A tryptophan on one of the target's helices is the landmark of this site, with a lysine and aspartates close by and a sheet alongside. The target is a DUF1877 family protein from Rhodococcus. Its 66-residue minibinder lays its first helix across the site and pairs a strand with the target's strands.

Target sequence: MEETGRSEFSCDTDKAWDPILCTLSSMGYERVSENWPAYGVILGDEDLNTDTDDQLVTYLAPDRVAEVSSYLAEVTESEFGVRYDAMPLDDRNPEYGSDERGYAWGWLQEVADFFQRAARERRHVVFTVRF

Starting binder: MLSKIERLALKARDAIRAGVKVRQEIGAFRAGKKAIKKSLPEIRRLASEDPESLLDYLEEIVEAER

Co-folded model of the target and the binder:
């Protein structure tokens, strides 16, 4: 959640996008068809910012947004927890210790609600990360 | 073999673990891919300087095309 409140058509993930992706994906960051729709939750289909290496701007078309939305609606807290516990240790962020699972699950609920709204209105989804 | 998307996302994860400030956001727009790409310089500027204005800007582009 953004520090001043939540926009209906934007969603902050804080740092949770990484553990969310690693938990949902059986193949880490790989964007192969076998890892769809897991990778689509964060990484999208296409990078729109090909000019620089300091910012990622990825894109999902509405039909793909709908697939991701349906996928997220089926993920239960129990299943998420099992998959998180199976995650390779190198994919866990030691800074969070035992709190990372709950942190990631909490933000995933915001992300799932966001994708449902976006799919309902047939919107295009863009993920940005800058460092 | 990792694509650019995967490589940059992993670099962002490494930056987070090193304590570097990383900004991330997901947005849902009525504007399609072509309009977003055409406006990418302004999108990048707003994403950095004034993220709340980004959504309004993209909604304006869609309306102007009608």
């Amino acid at each position: 959640m953004e520090e001043t409140g939540r926009s209906e058509f934007s969603c902050d993930t804080d740092k949770a996008w990484d553990p969310i992706l690693c938990t949902l994906s059986s193949m880490g960051y790989e964007r192969v068809s076998e890892n769809w729709p897991a990778y689509g939750v964060i990484l999208g289909d296409e990078d729109l910012n090909t000019d620089t290496d300091d910012q990622l701007v990825t894109y999902l078309a509405p039909d793909r947004v709908a697939e991701v939305s349906s996928y997220l609606a089926e993920v239960t807290e129990s299943e998420f927890g099992v998959r998180y516990d199976a995650m390779p240790l190198d994919d866990r962020n030691p800074e969070y210790g035992s709190d990372e699972r709950g942190y990631a699950w909490g933000w995933l609920q915001e992300v799932a609600d966001f994708f449902q709204r976006a799919a309902r209105e047939r919107r295009h989804v863009v993920f940005t990360v800058r460092f | 073999m990792l694509s650019k998307i995967e490589r940059l996302a992993l670099k962002a994860r490494d930056a987070i673990r090193a304590g570097v400030k990383v900004r991330q956001e997901i947005g849902a727009f009525r504007a399609g891919k072509k309009a977003i790409k055409k406006s990418l310089p302004e999108i990048r500027r707003l994403a950095s300087e004034d993220p709340e204005s980004l959504l309004d800007y993209l909604e304006e582009i869609v309306e102007a095309e009608r």

The structures and effects on binding described here are a prediction model's plausible estimates, and none has been measured. Each step makes substitutions in the binder and compares the result with the reference, the best design up to that point.

## Positions 16 and 48

What comes of changing isoleucine 16 to valine and serine 48 to asparagine? The pair is predicted to be neutral and is dropped. On the first helix, the shorter valine keeps touching target Lys15 but loses Trp17. Binder Ser48, on the second helix, only grazes target Arg130, and asparagine finds no lasting partner.

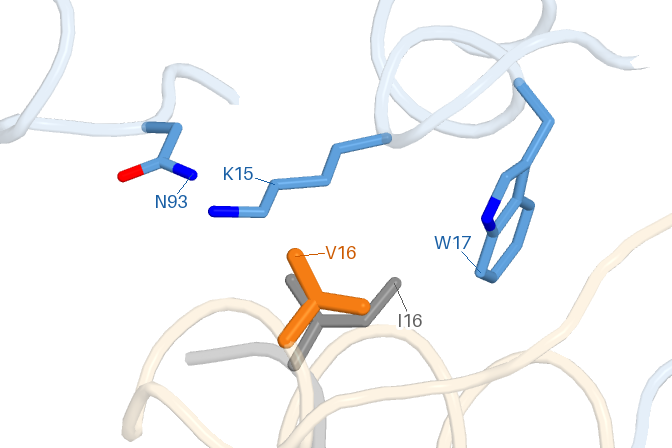
Isoleucine 16 (old, gray) to valine (new, orange), with target Lys15, Trp17 and Asn93 in blue. Throughout, dashed lines are the polar contacts of just the one model drawn; the text goes by what most predictions agree on, which may be fewer bonds.

## Positions 16 and 44

How about isoleucine 16 to glutamine, with arginine 44 to lysine? This combination is predicted to be beneficial and becomes the reference. Glutamine keeps isoleucine's contacts, and its amide adds hydrogen bonds to target Trp17 and the Lys15 backbone. On the second helix, lysine retains the hydrogen bond to target Asn49 and moves the salt bridge from Asp51 to Asp54. Either substitution could be responsible.

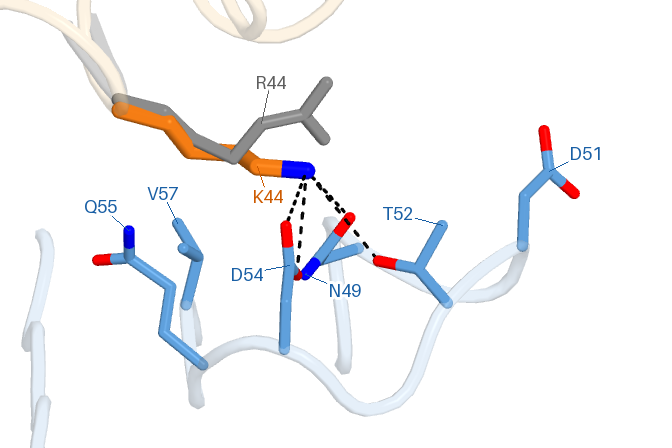
Arginine 44 to lysine, with target Asn49, Asp51, Asp54 and Gln55.

## Position 12

What does changing alanine 12 to glutamate do? It is computed to be unfavorable. Alanine sits on the first helix against target Trp17 and Phe131. Glutamate keeps both contacts, reaches Lys15 and hydrogen-bonds to Trp17, but crowding a charge between aromatic rings may cost more than that returns.

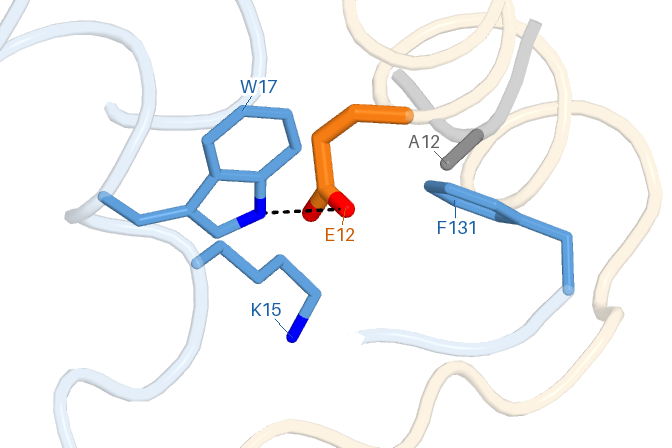
Alanine 12 to glutamate, with target Lys15, Trp17 and Phe131.

## Position 17

And arginine 17 to glutamate? The charge reversal is predicted to be deleterious. From the first helix, arginine forms a salt bridge with target Asp18 and hydrogen-bonds to the backbone of Asp90 and Asp91. Glutamate holds none of these, and the acidic patch probably repels it.

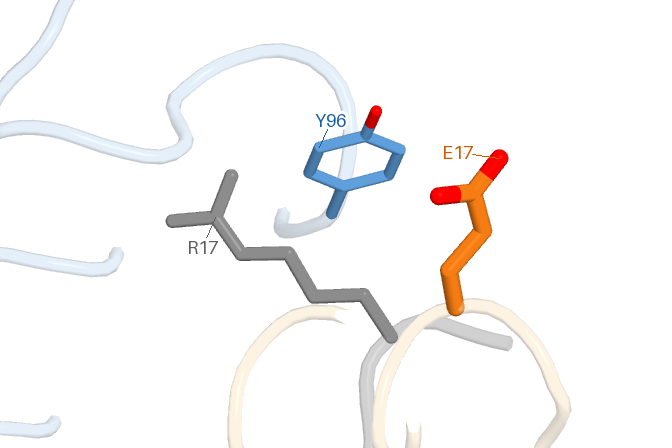
Arginine 17 to glutamate, with target Tyr96.

## Positions 4 and 16

What if lysine 4 goes to arginine and glutamine 16 back to isoleucine? The predicted effect is neutral, so the reference stands. Early in the first helix, arginine keeps lysine's salt bridge to target Asp47 and adds one to Asp53, while isoleucine gives up glutamine's hydrogen bonds. The effects may cancel, or both may be small.

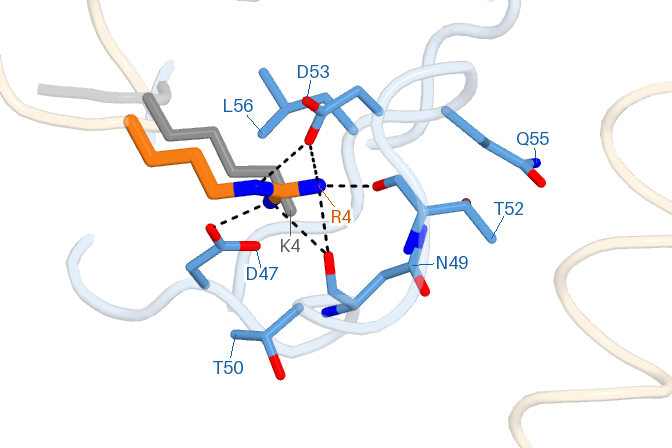
Lysine 4 to arginine, with target Asp47, Asn49, Thr52 and Asp53.

## Position 22

Does changing valine 22 to leucine matter? It is predicted to be neutral and is set aside. In the loop before the binder's strand, valine touches target Phe131, and leucine also reaches Val129. Either hydrophobic side chain seems to serve.

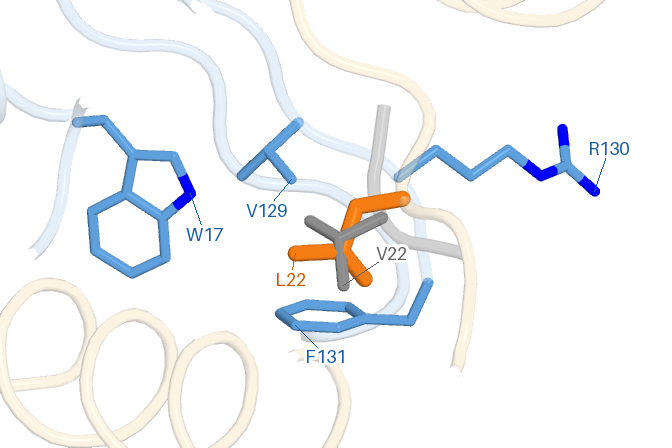
Valine 22 to leucine, with target Val129 and Phe131.

## Position 28

How does alanine 28 to glutamine fare? It is computed to be unfavorable. This strand residue nestles among target Phe9, Phe114 and Arg123. Glutamine preserves the backbone pairing with Phe9, reaches Ala118 and hydrogen-bonds to the Phe114 backbone. The extra contacts don't explain the loss, though the largely hydrophobic pocket may suit a small nonpolar group better.

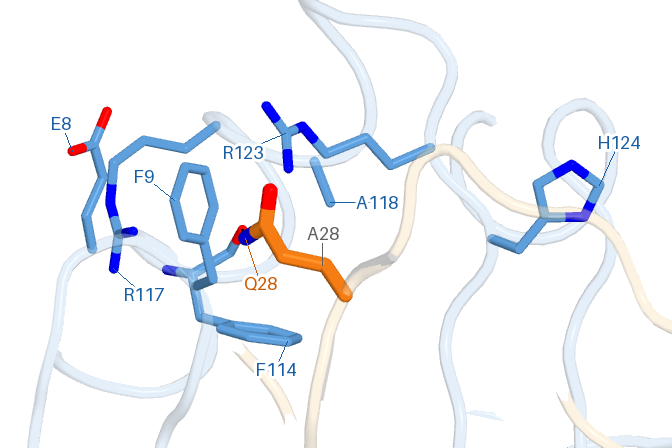
Alanine 28 to glutamine, with target Phe9, Phe114, Ala118 and Arg123.

## Positions 4 and 44

What happens with lysine 4 to arginine and lysine 44 to arginine together? They are predicted to be neutral, and the lysines stay. Binder Arg4 again bridges target Asp47 and Asp53, while binder Arg44 trades target Asp54 for Asp51. These acidic surroundings appear to accept either positive side chain. Reversing each half of the earlier 16 and 44 pair has now made little difference, always alongside Arg4, so the source of that gain remains unclear.

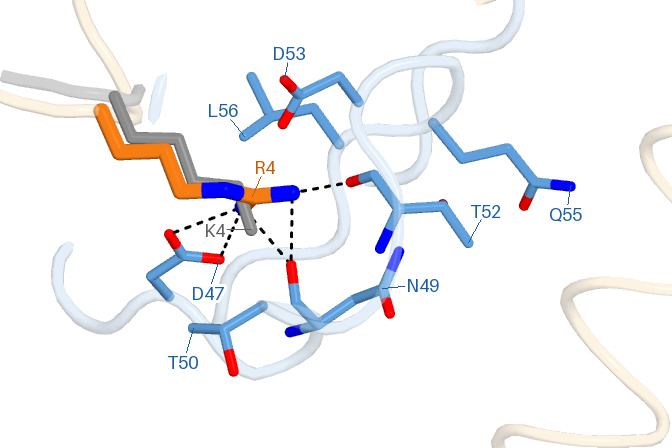
Lysine 4 to arginine, with target Asp47, Thr50 and Asp53.

## Position 30

What about arginine 30 to serine? The prediction is again neutral, and arginine stays. Just past the binder's strand, it rests against the like-charged target Arg123, whereas serine only brushes Arg123 and His124. Lost contact may offset relieved repulsion.

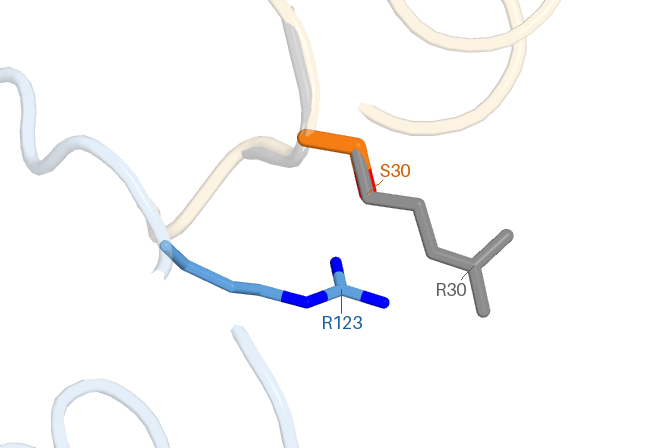
Arginine 30 to serine, with target Arg123.

## Position 15

Does alanine 15 to serine change anything? It too is predicted to be neutral and is left behind. This first-helix position loses its contact with target Phe131, as does binder Val22, but binder Leu8 picks up the ring and perhaps compensates.

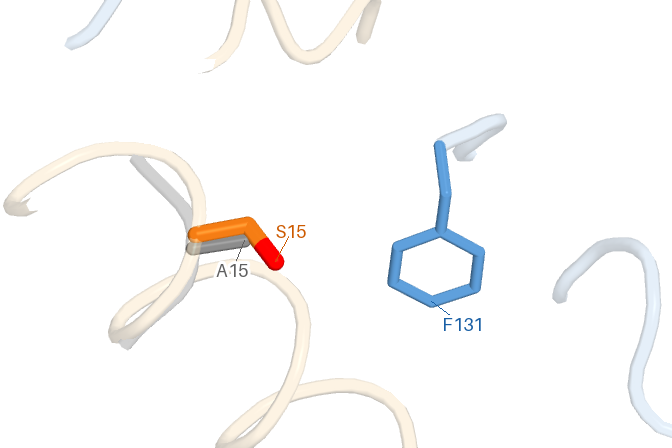
Alanine 15 to serine, with target Phe131.

## Position 55

What follows from leucine 55 to glutamine? The substitution is predicted to be strongly beneficial and sets a new reference. On the third helix, leucine grazes target Arg6 and Ser7, and glutamine instead grazes Thr128 and Arg130. Such light contacts don't explain the gain. The pose also shifts: binder Glu6 gains a salt bridge to target Arg31, and binder Lys33 loses its bridge to target Glu46. A better overall seating is one possible cause.

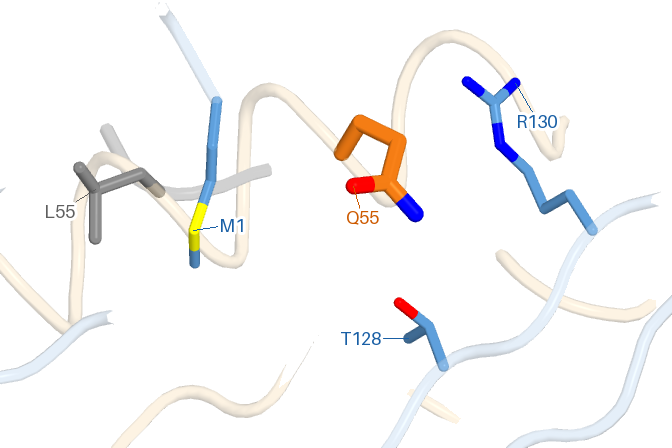
Leucine 55 to glutamine, with target Met1, Thr128 and Arg130.

## Position 27

How does the strand take glycine 27 to tyrosine? The substitution is computed to be favorable and joins the reference. Backbone pairing with target Val126 persists, and the new ring lies against target Ser10. Tyrosine also favors strand geometry more than flexible glycine does, which may help.

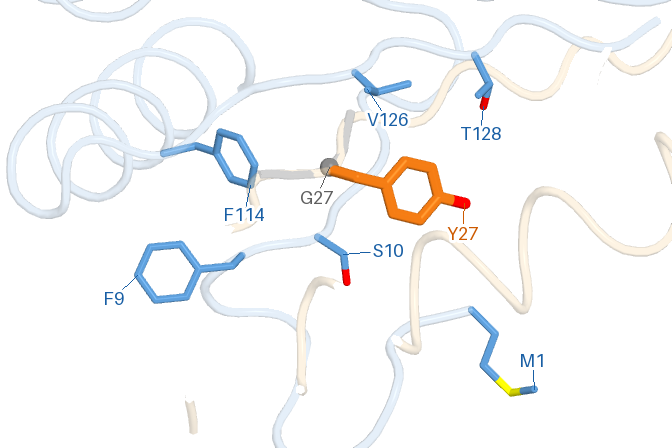
Glycine 27 to tyrosine, with target Ser10, Val126 and Thr128.

## Position 62

What is the effect of valine 62 to glutamate? It is predicted to be strongly deleterious. Valine, on the third helix, leans on target Phe9. Glutamate exchanges that for a salt bridge with target Arg123, apparently a poor replacement for hydrophobic contact.

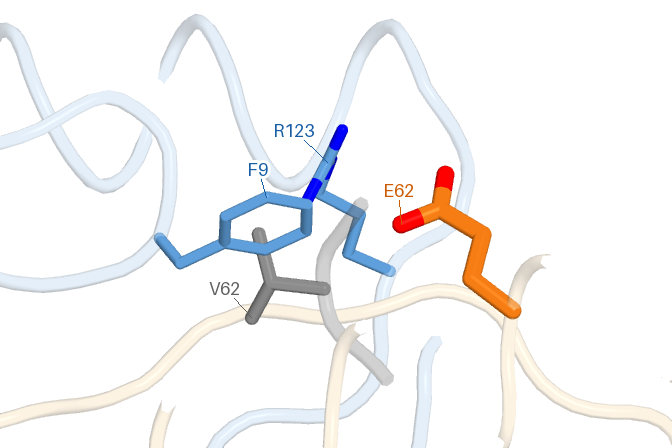
Valine 62 to glutamate, with target Phe9 and Arg123.

## Positions 25 and 55

What about glutamate 25 to valine, with glutamine 55 to isoleucine? The pair is computed to be highly unfavorable. Valine keeps the strand paired with target Thr128 but forfeits the salt bridge to Arg130. In the current reference, binder Gln55 hydrogen-bonds to Thr128 and the target's own Gln55, which isoleucine's side chain cannot do. Both polar losses may contribute, but they cannot be separated.

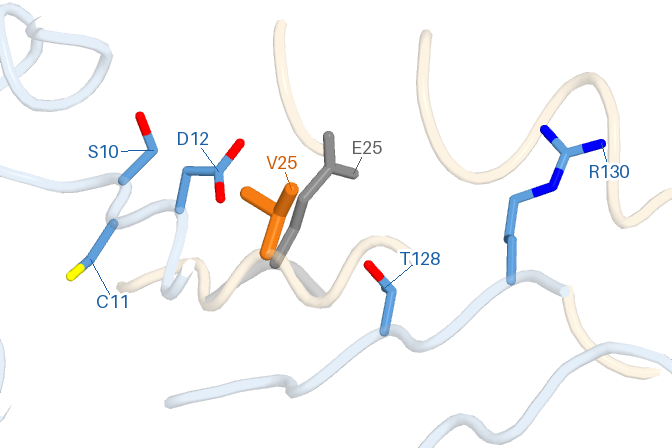
Glutamate 25 to valine, with target Asp12, Thr128 and Arg130.

## Positions 28 and 66

Where do alanine 28 to threonine and arginine 66 to tyrosine lead? Together they are predicted to be deleterious. Threonine keeps alanine's contacts, reaches target Ala118 and hydrogen-bonds to the His124 backbone, while binder Glu25 and Gln55 lose polar links. Neither residue at the binder's tail engages the target steadily. Crowding at 28 would fit the glutamine result, though the tail cannot be excluded.

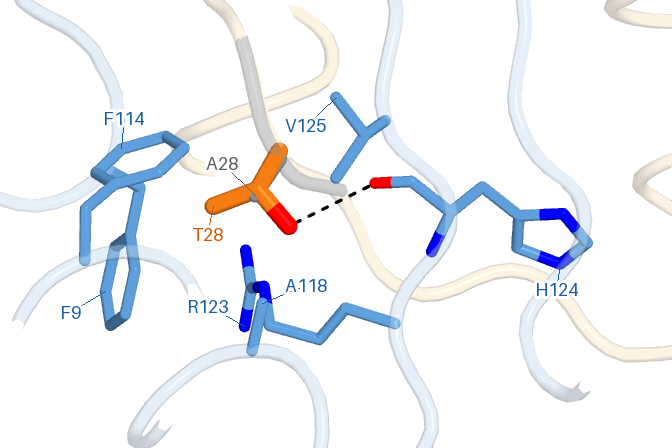
Alanine 28 to threonine, with target Phe9, Phe114, Ala118 and His124.

## Position 4

What does lysine 4 to glutamate bring? The predicted effect is strongly deleterious. The salt bridge to target Asp47 and the hydrogen bonds to the Asn49 and Thr52 backbone vanish, leaving only a glancing contact with Asp47. Since arginine is tolerated here, positive charge is probably what this acidic loop needs.

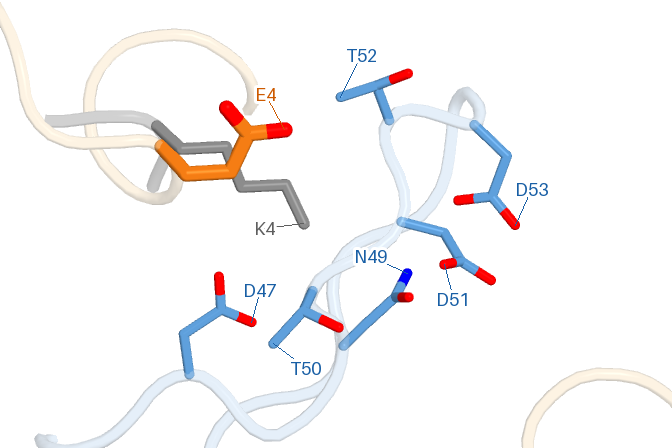
Lysine 4 to glutamate, with target Asp47, Asn49, Thr52 and Asp53.

## The resulting design

The best design carries isoleucine 16 to glutamine, glycine 27 to tyrosine, arginine 44 to lysine and leucine 55 to glutamine. Together they are predicted to be strongly beneficial relative to the start, with a confidently modelled interface.

Final binder: MLSKIERLALKARDAQRAGVKVRQEIYAFRAGKKAIKKSLPEIKRLASEDPESLQDYLEEIVEAER

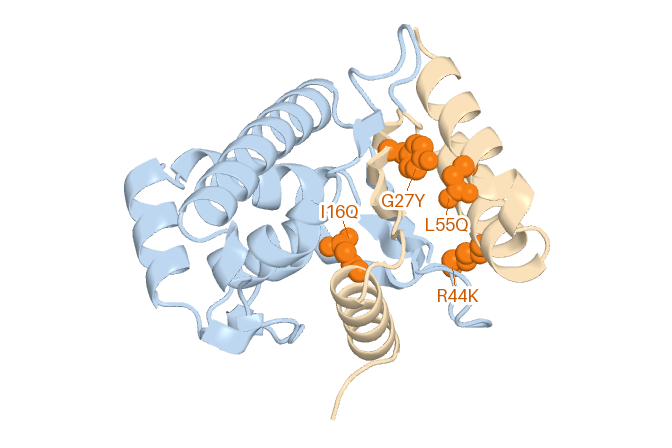
The final complex, with the target in pale blue, the binder in pale orange and the substituted side chains as orange spheres.

## What this target wants

On the binder's first helix, the predictions favor positive side chains at 4, facing target Asp47, and at 17, facing target Asp18. They also favor alanine at 12, against target Trp17 and Phe131.

The binder's strand, from 23 to 29, holds on through backbone pairing. There the predictions prefer tyrosine over glycine at 27 and a small alanine at 28. On the third helix they favor glutamine at 55 and a hydrophobic valine at 62, against target Phe9. Glu25 and Gln16 are reasonable to keep, though neither was tested alone, and positions 15, 22 and 30 tolerate the alternatives tried.

The predictions argue against glutamate at binder positions 4, 12, 17 and 62, and against larger polar side chains at 28. An added hydrogen bond or salt bridge is no assurance of a gain, especially beside this target's aromatic rings.